# Designing a minibinder against a phage head-tail connector protein

The target is the phage gp6-like head-tail connector protein from Paracoccus.

Target sequence: MSWVLVTPPAGQLIELNEAKQQCRVDGDDENPVLQRAIDAAMSWLDGYRGVLGRCILTQSWRRTIHGGAGTVRFPFPDVSSISAEFADEAGGDATYVVRDTDRIEFRSVQGRPVNVTITAGFGNVSDVPPAIKQAALMLVDFYYNNRGGVSDGRGVPPEVDAMISPFRVWRV

Starting binder sequence: SERLPVEIQGRPVTVRFDDEDNEFVITLGGSILFLNARPSPERMRAIVRFWLRALFGAVTDEEVDALLELARRALEAHRARQ

Predicted starting complex, target first:
Amino acid sequence: MSWVLVTPPAGQLIELNEAKQQCRVDGDDENPVLQRAIDAAMSWLDGYRGVLGRCILTQSWRRTIHGGAGTVRFPFPDVSSISAEFADEAGGDATYVVRDTDRIEFRSVQGRPVNVTITAGFGNVSDVPPAIKQAALMLVDFYYNNRGGVSDGRGVPPEVDAMISPFRVWRV
Amino acid sequence: SERLPVEIQGRPVTVRFDDEDNEFVITLGGSILFLNARPSPERMRAIVRFWLRALFGAVTDEEVDALLELARRALEAHRARQ
């Protein structure tokens, strides 16, 4: 079972005006194109399935645990809140204890499925490491300049990989 | 040496074993590697080398071996508590 995004970030890491400055765009005519480039950059980078493999802005992810599992490890650092609710029609809160700062241990679930929801992220925009924000801006510029689907055959600029590497969560 | 490093190239390292997913959870500074424990030792070595190269650009065999030894000890410590 994998984690699913259930509450996206409330705001944006990259605002349109910042994207315009990065891409050297004047005026508002290209706002939809720039927003799509922002969305592509964040989709590539953020969350469980992104290359960074962690939450940038605070957001919530859910995993359904079946069949009497004893523990569930957090897939991200920077977890700020957790909930566990039975996923069957009877519902209700499942009882758990947080262990070792990186997992929960269920008390008595008696084979009932449990929806575990975690909230994680660096926080708001000012809490995000500057290297991650700069990498996101470089990705916006990359996607903006390649909006017709044409690639130079290399893909994402290697500087992006170097900037995010110290923060990546690798799942192999 | 008798003591394994708590840092690699100046960044702190931690290793824990997660029994539920049969994985090592390895932190190095701000980066995390979830490394499954089922692959062969040579495959695990290749994965660790790749990861350390991605972080630092260059890595020595001694650094790779030190991290693998920390992982082995974390697994042994986990099994001793069972």
């Amino acid at each position: 079972m994998s984690w699913v995004l259930v509450t996206p970030p409330a705001g944006q890491l990259i605002e349109l005006n910042e994207a315009k400055q990065q891409c050297r765009v004047d005026g508002d005519d290209e706002n939809p194109v720039l927003q799509r480039a922002i969305d592509a950059a964040m989709s590539w980078l953020d969350g469980y399935r992104g290359v960074l493999g962690r939450c940038i802005l605070t957001q919530s992810w859910r995993r359904t645990i079946h069949g009497g599992a004893g523990t569930v490890r957090f897939p991200f650092p920077d977890v700020s809140s957790i909930s566990a609710e039975f996923a069957d029609e009877a519902g209700g809160d499942a009882t758990y204890v947080v262990r070792d700062t990186d997992r929960i241990e269920f008390r008595s679930v008696q084979g009932r499925p449990v929806n575990v929801t975690i909230t994680a992220g660096f926080g708001n925009v000012s809490d995000v490491p500057p290297a991650i924000k700069q990498a996101a801006l470089m990705l916006v510029d990359f996607y903006y300049n390649n909006r017709g689907g044409v690639s130079d055959g290399r893909g994402v600029p290697p500087e992006v990989d170097a900037m995010i590497s110290p923060f990546r969560v690798w799942r192999v | 040496s008798e003591r394994l490093p708590v840092e690699i190239q100046g960044r702190p390292v931690t290793v824990r074993f997660d029994d539920e997913d049969n994985e090592f959870v390895i932190t190095l500074g701000g980066s995390i590697l979830f490394l499954n424990a089922r692959p062969s030792p040579e495959r695990m070595r290749a994965i660790v080398r790749f990861w350390l190269r991605a972080l630092f650009g260059a890595v020595t065999d001694e650094e790779v071996d030190a991290l693998l030894e920390l992982a082995r000890r974390a697994l042994e410590a986990h099994r001793a508590r069972q």

All structures and binding outcomes here are computational estimates, and none has been measured.

1. What happens when the binder changes from L to F at position 33? L33 sits on the binder's fourth strand and rests against the target's W170 and V172. By the model, the variant is far less likely to bind than the starting design, which remains the running best. The prediction cannot place it reliably on the target. A rigid aromatic ring may be too bulky for the space that leucine fills.

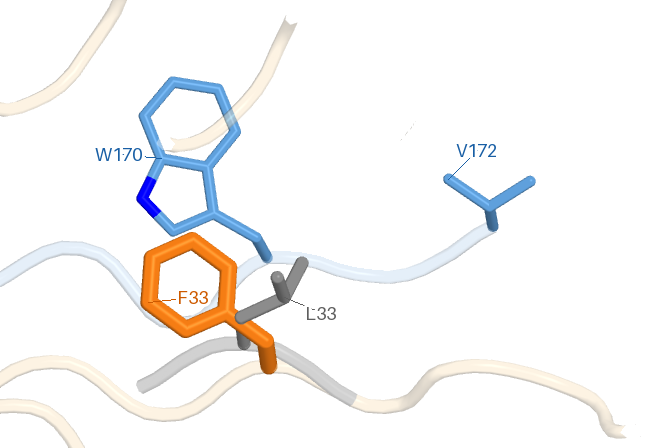
L to F at binder position 33, with the old side chain in gray, the new one in orange, and target residues W170 and V172 in blue. The close-ups each come from a single predicted structure, whose polar contacts are dashed; some don't hold up in repeat predictions, and the text doesn't count them.

2. What about a smaller side chain, L to V at position 33? This replaces the same leucine beside the target's W170 and V172. The model finds binding less likely and settles on no clear arrangement of the complex. Valine is shorter and may not reach those partners, so together with round 1, this suggests that shape matters here as well as hydrophobicity.

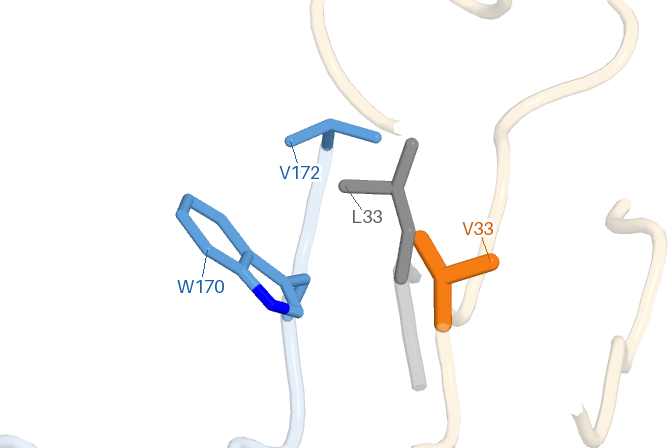
L to V at binder position 33, beside target residues W170 and V172.

3. How does the binder take V to F at position 25? V25, on the third strand, only grazes the target's R73. This variant is less likely to bind than the running best, by the model. Its placement is too uncertain for contacts to explain why, though the larger ring might crowd its surroundings.

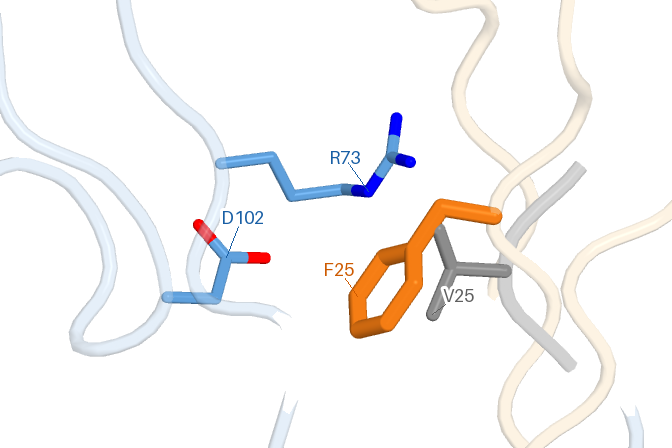
V to F at binder position 25, with target residues R73 and D102.

4. What does a positive charge do, with I to K at position 32? I32, on the fourth strand, lies against the target's P77 and V169, while its backbone hydrogen-bonds to that of R168 and W170. Predicted binding becomes far less likely, and no dependable complex emerges. The probable cause is the cost of pulling a charged group out of water and onto a nonpolar patch.

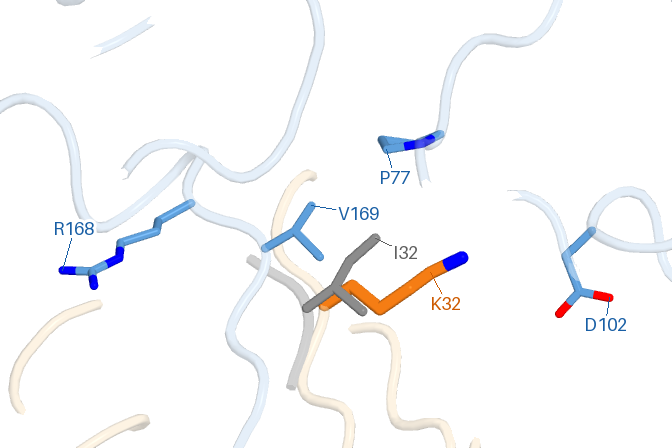
I to K at binder position 32, among target residues P77, D102, R168 and V169.

5. How does A to M at position 54 fare? A54, in the binder's first helix, touches the target's W170 and hydrogen-bonds through its backbone to the target's S165. The model rates the variant about as likely to bind, so alanine stays. Methionine makes the same contacts, and its extra length apparently finds nothing useful to add.

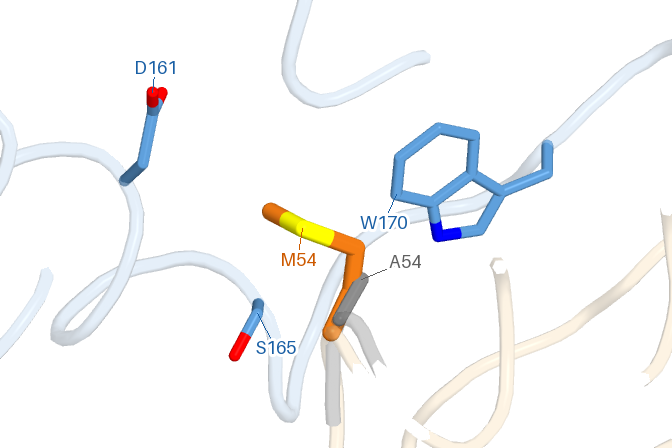
A to M at binder position 54, with target residues D161, S165 and W170.

6. What follows from L to R at position 33? Arginine takes the place of the leucine that meets the target's W170 and V172. By the model, binding is far less likely, with no trustworthy placement of the binder. Arginine can stack on tryptophan, but here its length and charge probably fit poorly in a hydrophobic site.

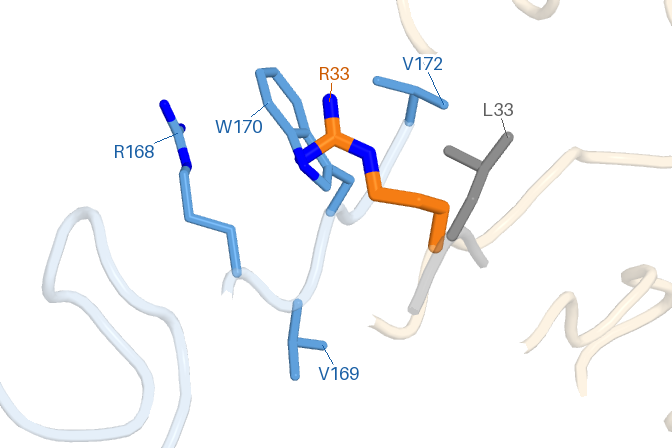
L to R at binder position 33, with the variant laid onto the earlier design's pose near target residues R168, V169, W170 and V172.

7. What is the effect of D to W at position 18? D18, on the second strand, forms a salt bridge with the target's R73. The predicted likelihood of binding is about the same, and the change is not kept. Tryptophan lies against the target's R73, D102 and R103, so its broad surface may roughly make up for the lost charge pair.

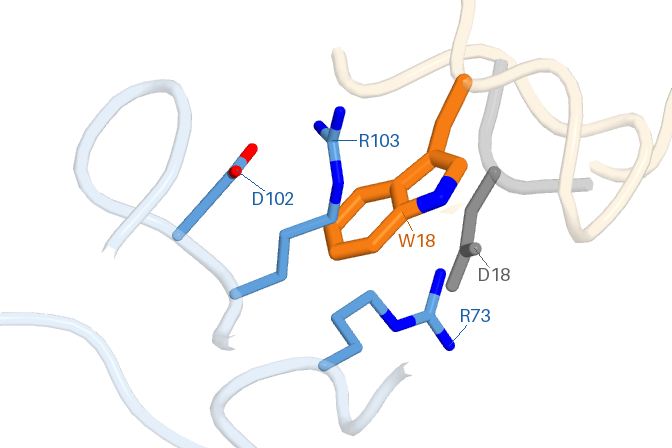
D to W at binder position 18, with target residues R73, D102 and R103.

8. What do R to Y at position 16 and F to M at position 34 do together? R16, on the second strand, just brushes the target's D100 and D102. F34, on the fourth, contacts the target's R73, V169 and R171 and pairs its backbone with W170 and V172. The model judges this variant far less likely to bind and cannot position it with confidence. Losing the well-seated ring is a plausible cause, but this round cannot separate the two changes.

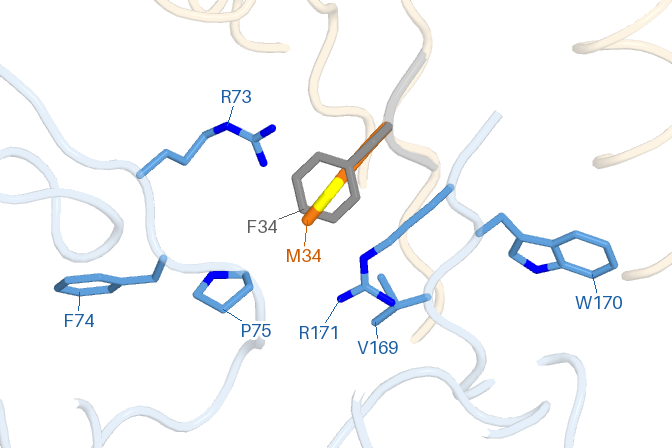
F to M at binder position 34, with target residues including R73, P75, V169 and R171.

9. How does the design respond to F to L at position 50? F50, in the first helix, leans on the target's W170. By the model, the variant is far more likely to bind, and it becomes the running best. L50 still touches W170, while the binder's E20 eases away from the target's T71. These contacts do not explain so large a gain, though the smaller leucine may let the helix settle more comfortably around the tryptophan.

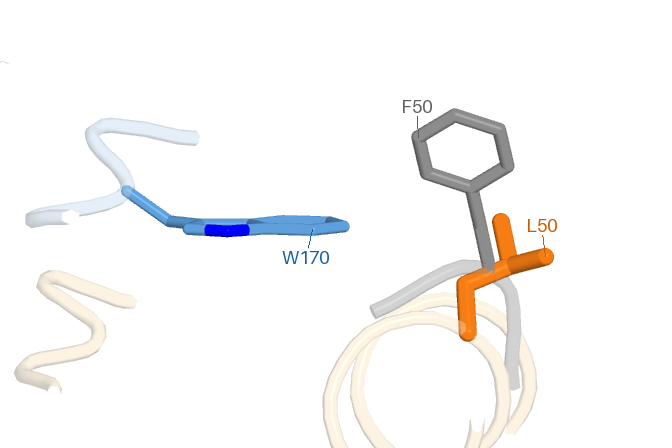
F to L at binder position 50, beside target residue W170.

10. With L50 in place, what comes of E to L at position 20? E20 sits in a loop and now only skims the target's A69 and T71. The model finds binding more likely, so this change is carried forward too. L20 rests against the target's R63, perhaps using the hydrocarbon part of that side chain. The binder's D18, D21 and E23 all lose their salt bridges to the target's R73, and D21 now pairs with R63. The gain may therefore reflect a repositioned loop as much as the leucine itself.

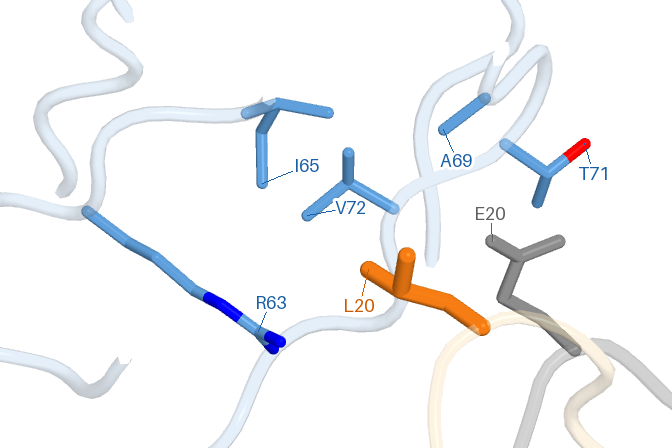
E to L at binder position 20, with target residues R63, I65, A69, T71 and V72.

11. What does a different ring do, F to H at position 34? In the running best, F34 nestles against the target's P75, V169 and R171. The variant is far less likely to bind, by the model. Histidine keeps the backbone bonds to the target's W170 and V172 and still touches R171, but loses P75 and V169. The binder's L20 and D21 also leave the target's R63, while D18 gains salt bridges to the target's R73 and R103. A smaller, polar ring probably covers the nonpolar patch poorly.

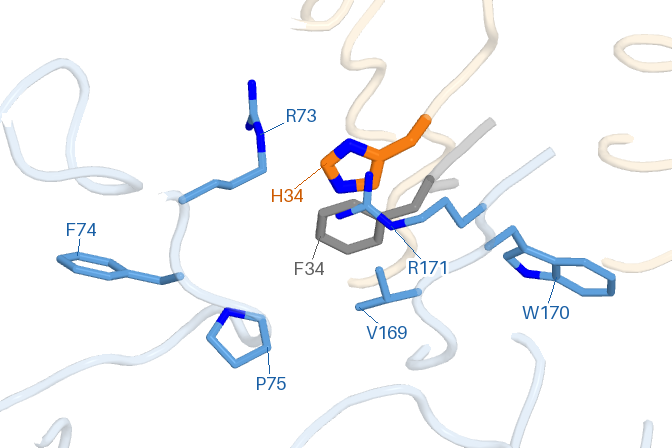
F to H at binder position 34, with target residues including P75, V169, W170 and R171.

12. What happens with D to N at position 21? This loop aspartate forms the salt bridge with the target's R63, and asparagine has a similar shape without the charge. Binding is far less likely in the model. N21 lies against the target's R73, the binder's D18 and E23 return to that arginine, and L20 moves from the target's R63 to T71. The negative charge seems to help hold the loop at R63.

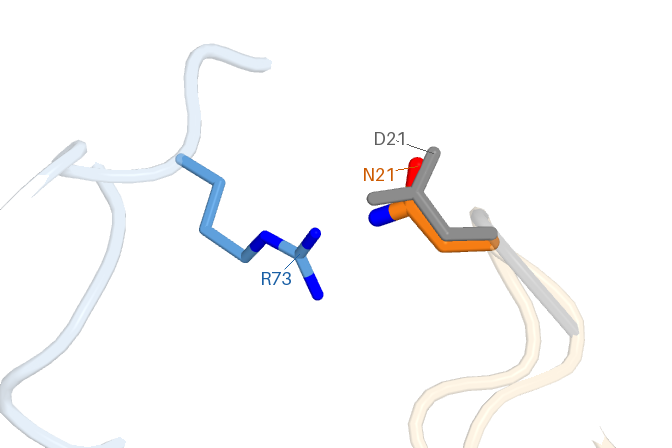
D to N at binder position 21, with the old binder laid onto the new pose near target residue R73.

13. How does I to F at position 32 play out? I32 still touches the target's P77 and V169, with backbone bonds to R168 and W170. The model makes this variant far less likely to bind. Phenylalanine keeps the side-chain partners, but the backbone bond to R168 disappears, as does the one between the binder's S31 and the target's P166. The stiff ring may pry at the strand pairing without offering anything in return.

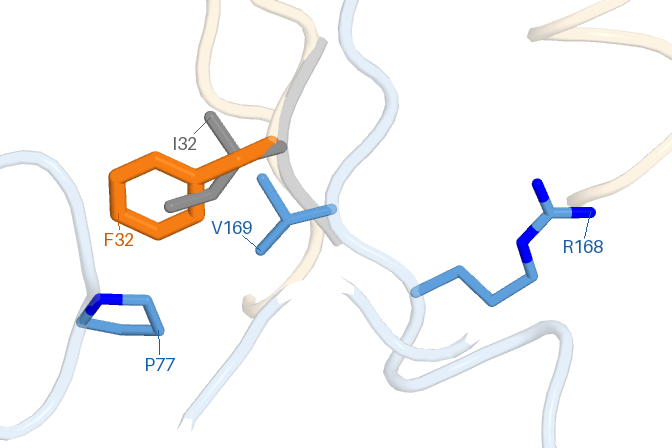
I to F at binder position 32, with target residues P77, R168 and V169.

14. And what of D to S at position 21? A small hydroxyl-bearing side chain replaces the aspartate paired with the target's R63. By the model, the result is far less likely to bind than the running best. S21 hydrogen-bonds to the target's R73, and the neighboring contacts shift as they do in round 12. Two neutral replacements behaving alike strengthen the inference that the charge matters.

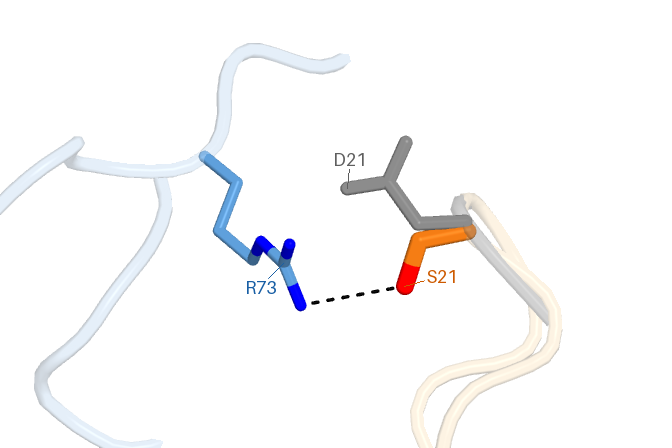
D to S at binder position 21, with the old binder laid onto the new pose near target residue R73.

15. What results from pairing I to M at position 32 with P to L at position 39? I32 lies on the target's P77 and V169, while P39, in a binder loop, has no consistent target partner. The variant is more likely to bind, by the model, and both changes enter the running best. M32 keeps isoleucine's side-chain partners and adds the target's F76, L39 reaches the target's V172, and the binder's L55 meets the target's P166. The backbone bonds lost in round 13 go here too, as does the contact of the binder's A54 with the target's W170. The new hydrophobic contacts may outweigh those losses, but neither change can be credited alone.

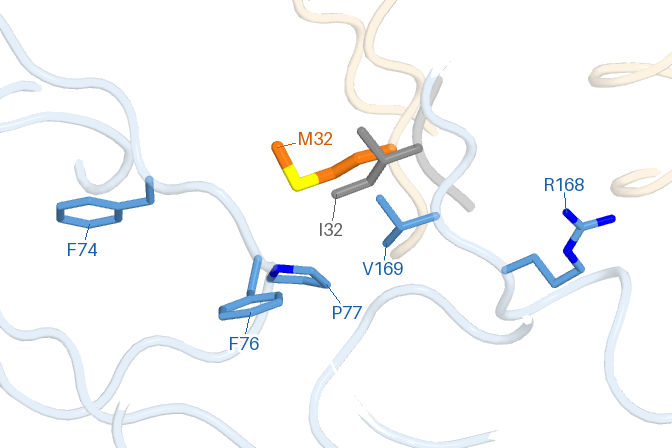
I to M at binder position 32, with target residues F74, F76, P77, R168 and V169.

16. What about M to I at position 32 together with F to H at position 34? M32 touches the target's F76, P77 and V169, and F34 touches its P75, V169 and R171. The model finds binding far less likely, and neither change is kept. Isoleucine regains the backbone bond to the target's R168 but gives up F76. Histidine hydrogen-bonds to R171 but loses P75 and V169, and the binder's loop again leaves the target's R63. Round 11 makes histidine the likelier culprit, although isoleucine's share is unknown.

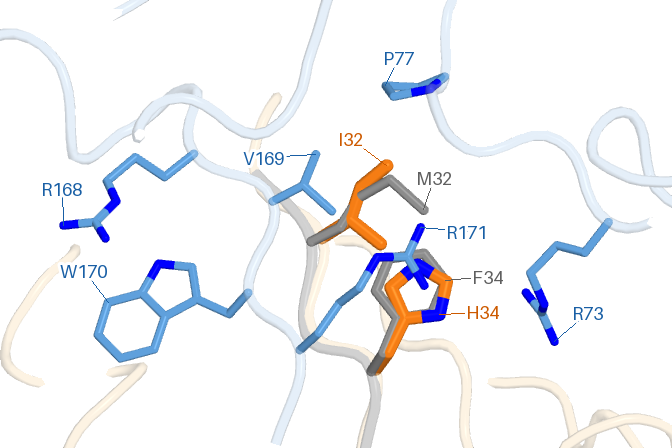
M to I at binder position 32 and F to H at position 34, with the old binder laid onto the new pose near target residues including P77, R168, V169 and R171.

The best design overall comes from round 15. It carries E to L at position 20, I to M at position 32, P to L at position 39 and F to L at position 50. By the model, it is far more likely to bind than the starting design, and its interface is predicted with confidence.

Final binder sequence: SERLPVEIQGRPVTVRFDDLDNEFVITLGGSMLFLNARLSPERMRAIVRLWLRALFGAVTDEEVDALLELARRALEAHRARQ

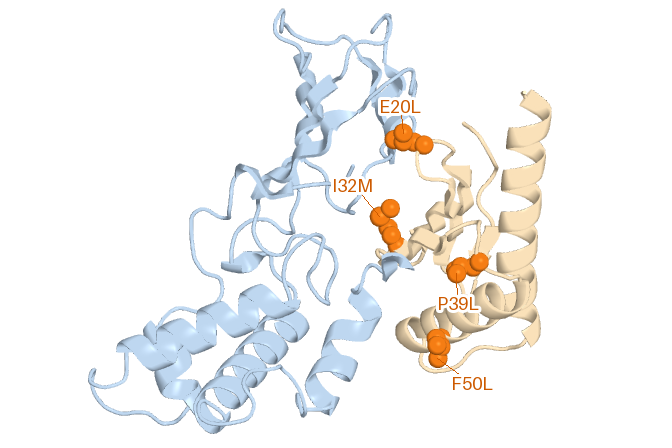
The whole final complex, with the target in pale blue, the binder in pale orange, and side chains that differ from the start as orange spheres.

The predictions favor a binder whose fourth strand pairs its backbone with the target's end strand, W170 to V172, and carries hydrophobic side chains of particular shapes. Binder position 33 prefers leucine against the target's W170 over phenylalanine, valine or arginine. Position 34 prefers phenylalanine against the target's P75, V169 and R171, and histidine does poorly even with the backbone bonds intact. Position 32 accepts isoleucine or methionine near the target's P77 and V169, with methionine tested only alongside L39. Lysine and phenylalanine are disfavored there.

Around that strand, the predictions favor leucine over phenylalanine at binder position 50, which joins the binder's W51 against the target's W170. They also favor leucine at position 20 and a negatively charged aspartate at position 21, both facing the target's R63, even at the expense of salt bridges to its R73. The changes to avoid are those that neutralize position 21, add bulk at position 25, or put charged, polar or ill-fitting side chains at positions 32 to 34.